Designing a minibinder against 8-oxo-dGTP diphosphatase

The starting design is a helical minibinder of 91 residues that lays its first and third helices against bacterial 8-oxo-dGTP diphosphatase. All structures and binding outcomes here are computed, not measured.

Target sequence: MTDEQTKPVVKVVAGILCRDQKVLLARRPAGDPLAGFWEFPGGKVEPGETPQRALERELDEEFGVKVRAGDFLASRLHSYPDRTIELVVYWATIEGEIAELNAHDDVAWVSPTDLEHYPLAPADEFLKEILLVRSWGSDAIAATQEEASC

Starting binder: QDEEKERLLELMFRMFAEFVRFFREFREAFENGEIDEEMVQLFREFIDEFELFMEFAERFFKKYGLDEYLEIFEEFESLMKKLEKKVLKRQ

Backbone model:
């Protein structure tokens, strides 16, 4: 009982990199427990680091590309036997092209309507519906320029 | 306790996902001119079902301090209501 109350919480950030009305997915490589599943890229937030800074750092390390973190989108908790993961998700913009694949074996730019065709890591699945609904809101309320800056 | 909150949040989003999937199919059928009177009535009943789901979702998110998720649920409800208006005008 008390051990569960002392489980560490590990904060992990993921980025919704939006360009040309598509979002970036990355496929987990061979040897990974979720090999072949896709995810929104990101990584662990280090001590003393903001989630936004962690996102920018992780994407530079993973893809060799400059990223600017934007607004908060969503968060969720996910429990493992030895730790609890707090996944925090931010919008982000990419400057330039992906130059490297250091942590993944593939990338894809995917429209919100096509996300249903990608097997996502379980922690990321809820983002499919969020992004789909947001894409319909953009179509129906196209005048919202700040939300369209993705 | 956190594990139970996580399970309930996951269930809420699984239910939400099914509402979103139905709406997508109906929206596509409407845009293709494939909606008859019975499908319009089904859609209106579907909206009523989502409104009941929203009452549960509001209480759940408020109870657990997860109010940020209400925005996407409310945005979806607004989209459904806008389509309903278009469907009724076409009738």
């Amino acid at each position: 009982m008390t051990d569960e109350q002392t489980k560490p919480v590990v904060k992990v950030v993921a980025g919704i990199l939006c360009r040309d009305q598509k979002v970036l997915l990355a496929r987990r490589p061979a040897g990974d427990p979720l090999a072949g599943f896709w995810e929104f890229p990101g990584g662990k937030v280090e001590p003393g680091e903001t989630p936004q800074r962690a996102l920018e750092r992780e994407l530079d390390e993973e893809f060799g590309v400059k990223v600017r973190a934007g607004d908060f989108l969503a968060s969720r908790l996910h429990s493992y036997p030895d730790r609890t993961i707090e996944l925090v998700v931010y919008w982000a913009t990419i400057e330039g092209e992906i130059a490297e694949l250091n942590a993944h074996d593939d990338v894809a730019w995917v429209s919100p309507t096509d996300l249903e065709h990608y097997p996502l890591a379980p922690a990321d699945e809820f983002l499919k519906e969020i992004l789909l609904v947001r894409s319909w809101g953009s179509d129906a309320i196209a005048a919202t320029q700040e939300e369209a800056s993705c | 306790q956190d594990e139970e909150k996580e399970r309930l949040l996951e269930l809420m989003f699984r239910m939400f996902a099914e509402f979103v999937r139905f709406f997508r199919e109906f929206r596509e059928a409407f845009e293709n001119g494939e909606i008859d009177e019975e499908m319009v009535q089904l859609f209106r009943e579907f909206i009523d079902e989502f409104e009941l789901f929203m009452e549960f979702a509001e209480r759940f998110f408020k109870k657990y301090g997860l109010d940020e998720y209400l925005e996407i649920f409310e945005e979806f409800e607004s989209l459904m209501k806008k389509l309903e208006k278009k469907v009724l005008k076409r009738q």

The binder's Phe13, Phe16, Val20, Phe23, Ile72, Phe76 and Leu79 cover a nonpolar helical patch formed by target Phe126, Ile130, Val133 and Trp136. Salt bridges flank it: binder Glu6 and Glu10 pair with target Arg76, binder Arg24 with target Glu116, and binder Glu75 with target Arg134. Each variant is made from the current lead, initially this design, and compared with it.

1. Is the Glu68 to His variant predicted to bind worse than the current lead? Result: Yes, worse, and the edit is dropped. Glu68, on the binder's third helix, only grazes target Ser75, whereas histidine forms a hydrogen bond with it. An added bond evidently need not help, and the contacts leave the decline unexplained.

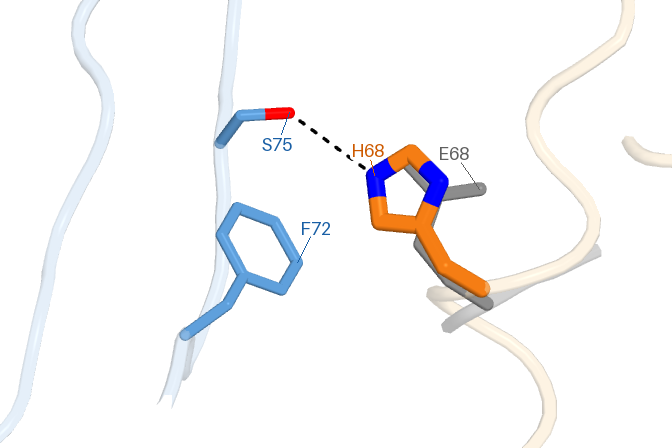
Binder Glu68 to His near target Phe72 and Ser75, with the old side chain gray, the new one orange and target residues blue. The close-ups each come from a single predicted structure, whose polar contacts are dashed; the text goes by what most predictions agree on, which may be fewer bonds.

2. What happens to modelled binding when the binder carries Phe76 to Tyr? Result: It deteriorates sharply, so Phe76 stays. This third-helix ring rests against target Val133 and Trp136. Tyrosine adds a hydroxyl that may be costly to bury there, but the variant cannot be placed reliably on the target, so that explanation is tentative.

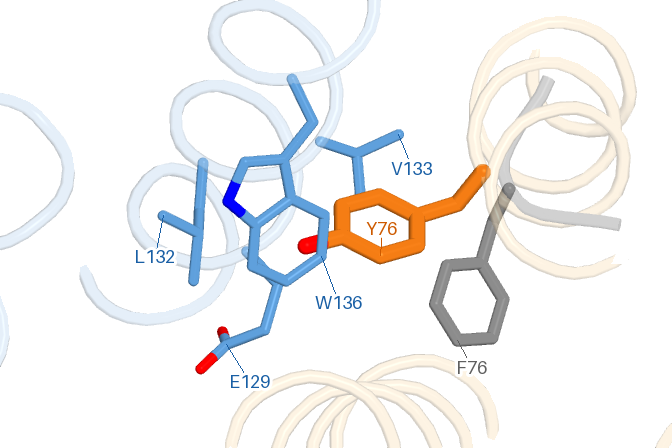
Binder Phe76 to Tyr, laid onto the earlier pose, with target Glu129, Leu132, Val133 and Trp136.

3. If we introduce Glu6 to Leu, should we expect the binder to improve? Result: No, expect a decline; the lead is unchanged. Besides pairing with target Arg76, this first-helix glutamate touches target Leu77 and His78 and hydrogen-bonds to Ser79. Leucine touches target Leu77 and Glu86, but its side chain offers neither charge nor hydrogen bonds, a plausible cost at this polar site.

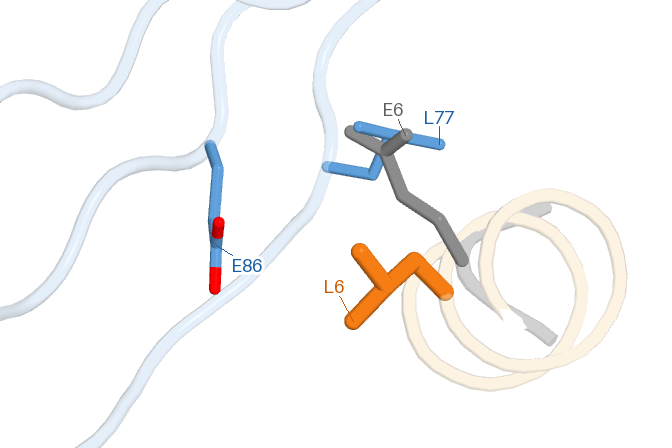
Binder Glu6 to Leu, with the old binder laid onto the new pose, near target Leu77 and Glu86.

4. Does the Tyr69 to Phe variant retain less predicted affinity than the current lead? Result: No, it holds far more and becomes the lead. Tyr69, on the third helix, hydrogen-bonds to the backbone of target Ser75. Without the hydroxyl, the ring nestles against target Ala74, Phe126 and Ile130, while binder Glu68 gains contacts with target Phe72, Ala74 and Ser75. Nonpolar packing appears to be worth more here than the tyrosine's bond.

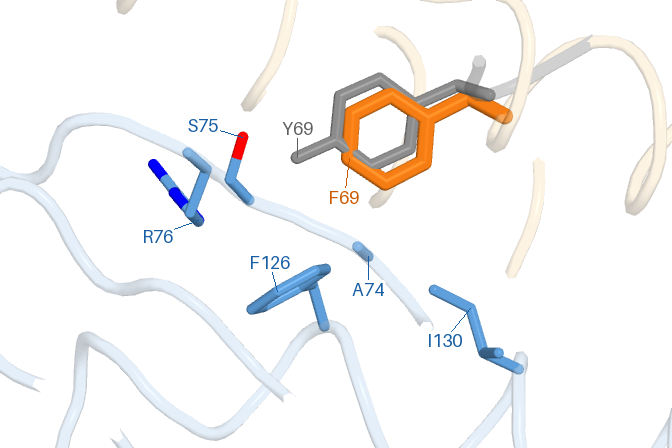
Binder Tyr69 to Phe among target Ala74, Ser75, Arg76, Phe126 and Ile130.

5. Is the variant with Glu10 to Gln and Leu79 to Ala predicted to bind worse than the current lead? Result: Yes, far worse, and neither edit is kept. On the first helix, neutral Gln10 loses the salt bridge to target Arg76. On the third, Ala79 still meets target Trp136 but offers less nonpolar surface than leucine. Either change, or both, could be responsible.

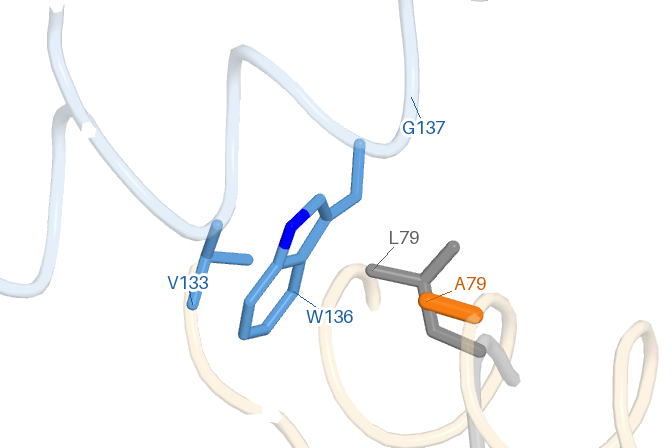
Binder Leu79 to Ala beside target Val133, Trp136 and Gly137.

6. What happens to computed binding when the binder carries Glu6 to Ser? Result: It probably deteriorates, so Glu6 stays. Glutamate lies along target Leu77, His78 and Ser79, hydrogen-bonding to the last. Serine reaches only Leu77, touching it and bonding to its backbone. Like leucine, it removes a negative charge near target Arg76, which may be their shared drawback.

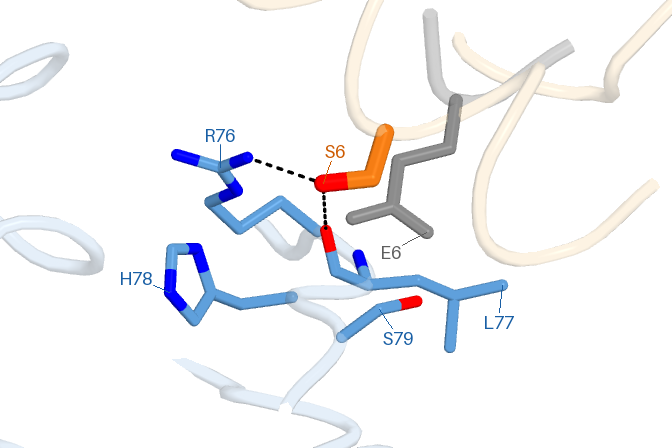
Binder Glu6 to Ser with target Arg76, Leu77, His78 and Ser79.

7. If we introduce Glu10 to Asp, should we expect the binder to improve? Result: Yes, improvement is expected, and Asp10 joins Phe69 in the lead. The shorter acid gives up its salt bridge and scarcely reaches target Arg76. Binder Glu6 now pairs with that arginine, leaving target Ser79, while binder Leu9 and Phe69 also close against it. The benefit may come from this rearrangement around Arg76.

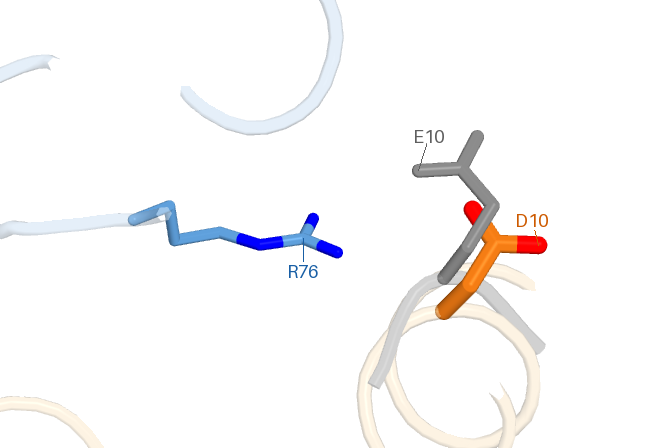
Binder Glu10 to Asp beside target Arg76.

8. Does Glu68 to His, made in this newer background, retain less predicted affinity than the current lead? Result: Yes, it retains less and is dropped. Histidine keeps the contacts with target Phe72 and Ala74 and bonds to the backbone of Ser75, but binder Arg24, Phe69 and Leu79 lose contacts elsewhere. Declines in both backgrounds suggest that the flexible acid suits this edge better than the ring.

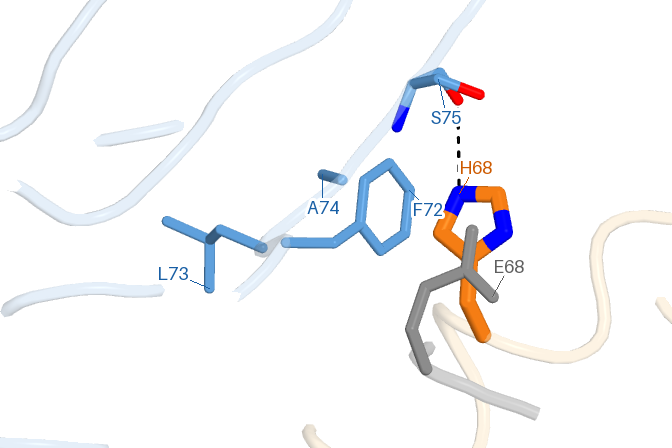
Binder Glu68 to His with target Phe72, Leu73, Ala74 and Ser75.

9. Is the variant with Glu6 to Gln and Phe69 to Leu predicted to bind worse than the current lead? Result: Yes, worse, so both edits are discarded. Gln6 trades the salt bridge with target Arg76 for hydrogen bonds along that strand. Leu69 keeps target Ala74 and Ile130 and gains Leu73, but loses Arg76 and Phe126. The effects of removing the charge and the ring cannot be separated.

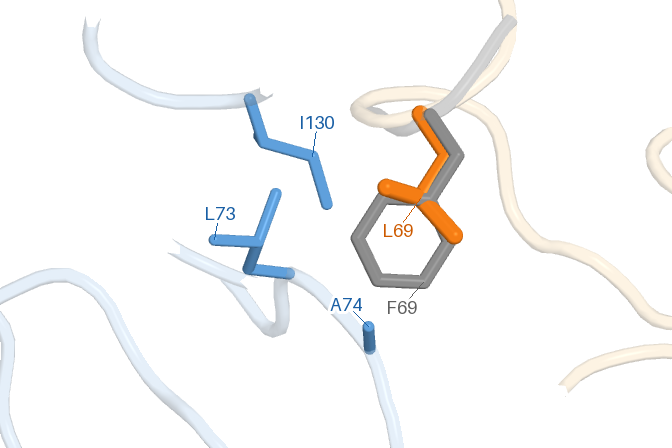
Binder Phe69 to Leu, with the old binder laid onto the new pose, near target Leu73, Ala74 and Ile130.

10. What happens to modelled binding when the binder carries Ile72 to Thr? Result: It probably deteriorates, and the lead stands. Ile72, on the third helix, sits against target Ile130 and Arg134, whereas threonine meets Ile130 and Val133. A smaller side chain bearing a hydroxyl is likely a poorer match for this nonpolar surface.

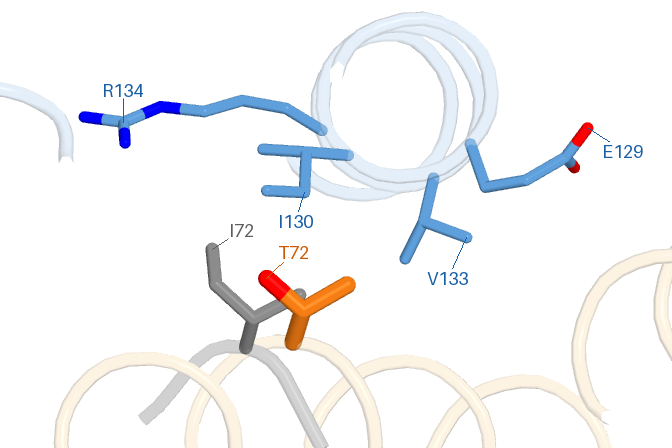
Binder Ile72 to Thr with target Glu129, Ile130, Val133 and Arg134.

11. If we introduce Met54 to Tyr, should we expect the binder to improve? Result: No, expect a decline; Met54 stays. Neither side chain makes lasting contact with the target from this second-helix position, yet binder Leu9 and Phe69 both lose touch with target Arg76. The bulkier ring may disturb the binder's own packing, though the contacts do not establish this.

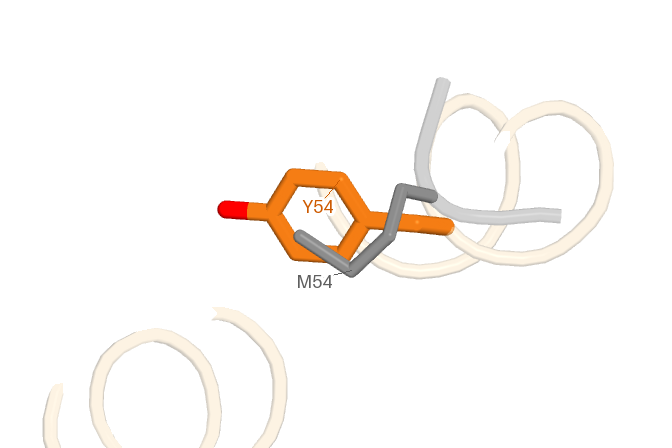
Binder Met54 to Tyr, with no target residue near enough to draw.

12. Does the variant with Phe22 to Ala and Glu75 to Leu retain less predicted affinity than the current lead? Result: No, it holds more, and both edits are carried forward. On the third helix, Leu75 keeps contact with target Val133 and replaces the salt bridge to Arg134 with packing. Binder Val20 also regains target Val133. Position 22, on the first helix, has no persistent target contact before or after. Better nonpolar coverage is a plausible cause, but neither edit is tested alone.

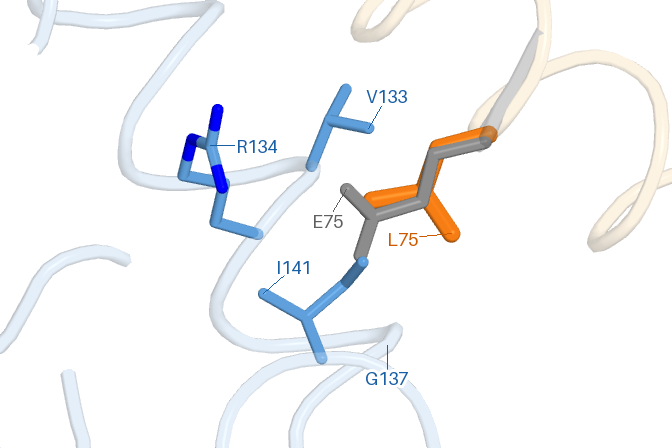
Binder Glu75 to Leu with target Val133, Arg134, Gly137 and Ile141.

13. With Leu75 now nearby, is the Ile72 to Thr variant predicted to bind worse than the current lead? Result: Yes, worse, so Ile72 stays. Threonine touches target Ile130 and Val133 and hydrogen-bonds to Arg134, while binder Phe69 loses target Arg76. The new bond apparently does not make up for isoleucine's packing against Arg134.

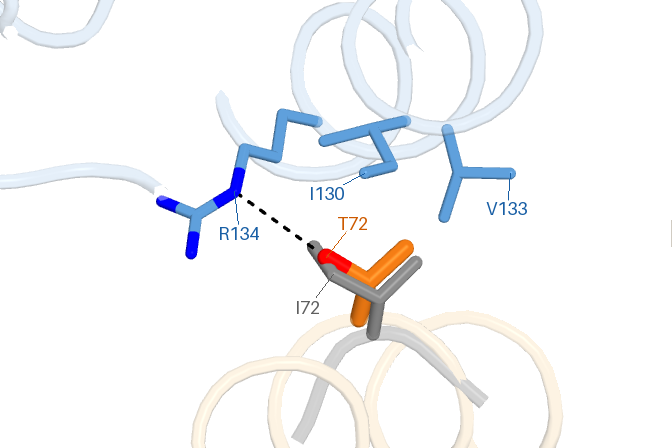
Binder Ile72 to Thr beside target Ile130, Val133 and Arg134.

14. What happens to computed binding when the binder carries both Ile72 to Thr and Lys86 to Glu? Result: It probably deteriorates, and neither edit is kept. Thr72 again shifts from target Arg134 to Val133 while keeping Ile130. Binder position 86, late in the third helix, has no stable target contact with either charge. Threonine alone already causes a predicted decline, so the effect of the charge reversal is unclear.

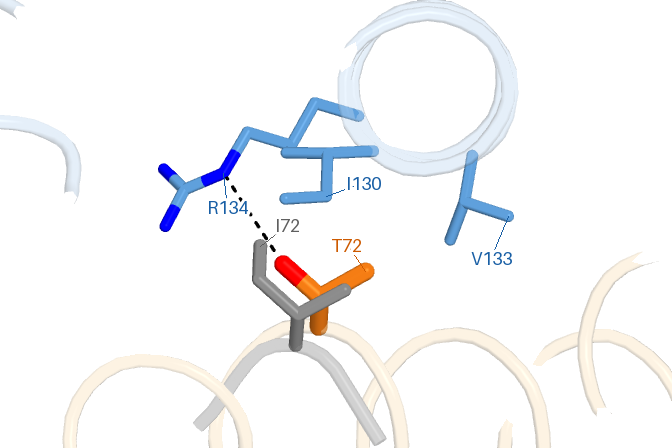
Binder Ile72 to Thr near target Ile130, Val133 and Arg134.

15. If we introduce Glu6 to Asn with Ile72 to Thr, should we expect the binder to improve? Result: No, expect a decline; the lead is unchanged. Asn6 touches target Leu77, as glutamate does in this lead, and Thr72 hydrogen-bonds to target Arg134 in place of isoleucine's packing. Binder Asp10 gains a salt bridge to target Arg76, while binder Phe69 loses contact with it. Threonine could account for the decline, leaving asparagine's share unknown.

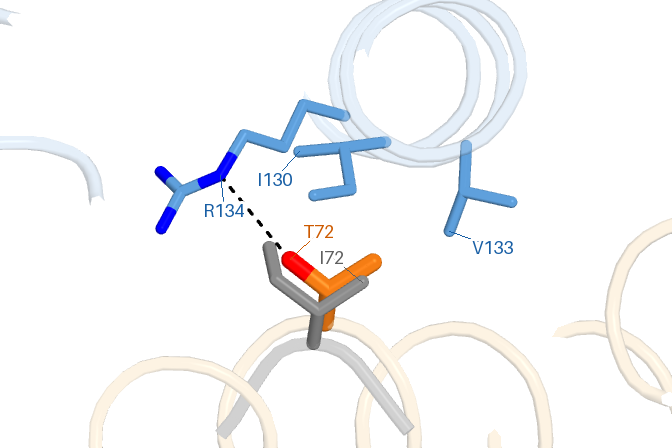
Binder Ile72 to Thr with target Ile130, Val133 and Arg134.

The best design overall is variant 12, which carries Glu10 to Asp, Phe22 to Ala, Tyr69 to Phe and Glu75 to Leu. It is predicted to bind far better than the start, with a confidently modelled interface.

Final binder: QDEEKERLLDLMFRMFAEFVRAFREFREAFENGEIDEEMVQLFREFIDEFELFMEFAERFFKKYGLDEFLEIFELFESLMKKLEKKVLKRQ

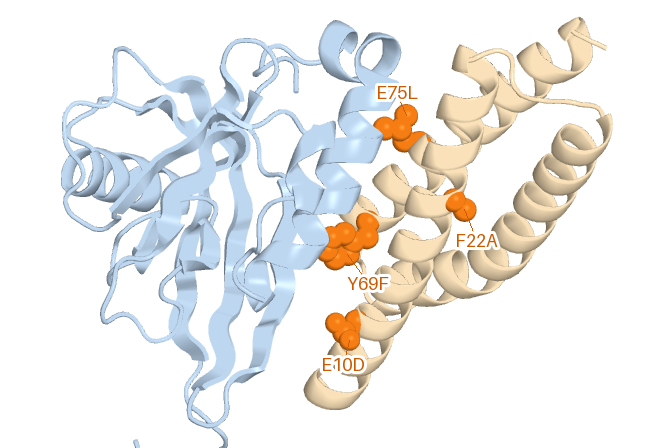
The final complex, with the target pale blue, the binder pale orange and side chains that differ from the start as orange spheres.

Against this target, the predictions favor broad nonpolar coverage of its Phe126, Ile130, Val133 and Trp136. The binder supplies this with Phe13, Phe16, Val20 and Phe23 on its first helix and Phe69, Ile72, Leu75, Phe76 and Leu79 on its third. The clearest preferences are phenylalanine over tyrosine at 69 and 76 and isoleucine over threonine at 72. Support for leucine at 75 and 79 comes only from paired edits.

Around that patch, the predictions favor acidic binder residues: glutamate at 6 and 68, and the shorter aspartate at 10. Binder Arg24, never edited, keeps its salt bridge to target Glu116. The predictions disfavor hydroxyls in the nonpolar contact, neutral replacements at 6, histidine at 68 and tyrosine at 54, even where such an edit adds a hydrogen bond.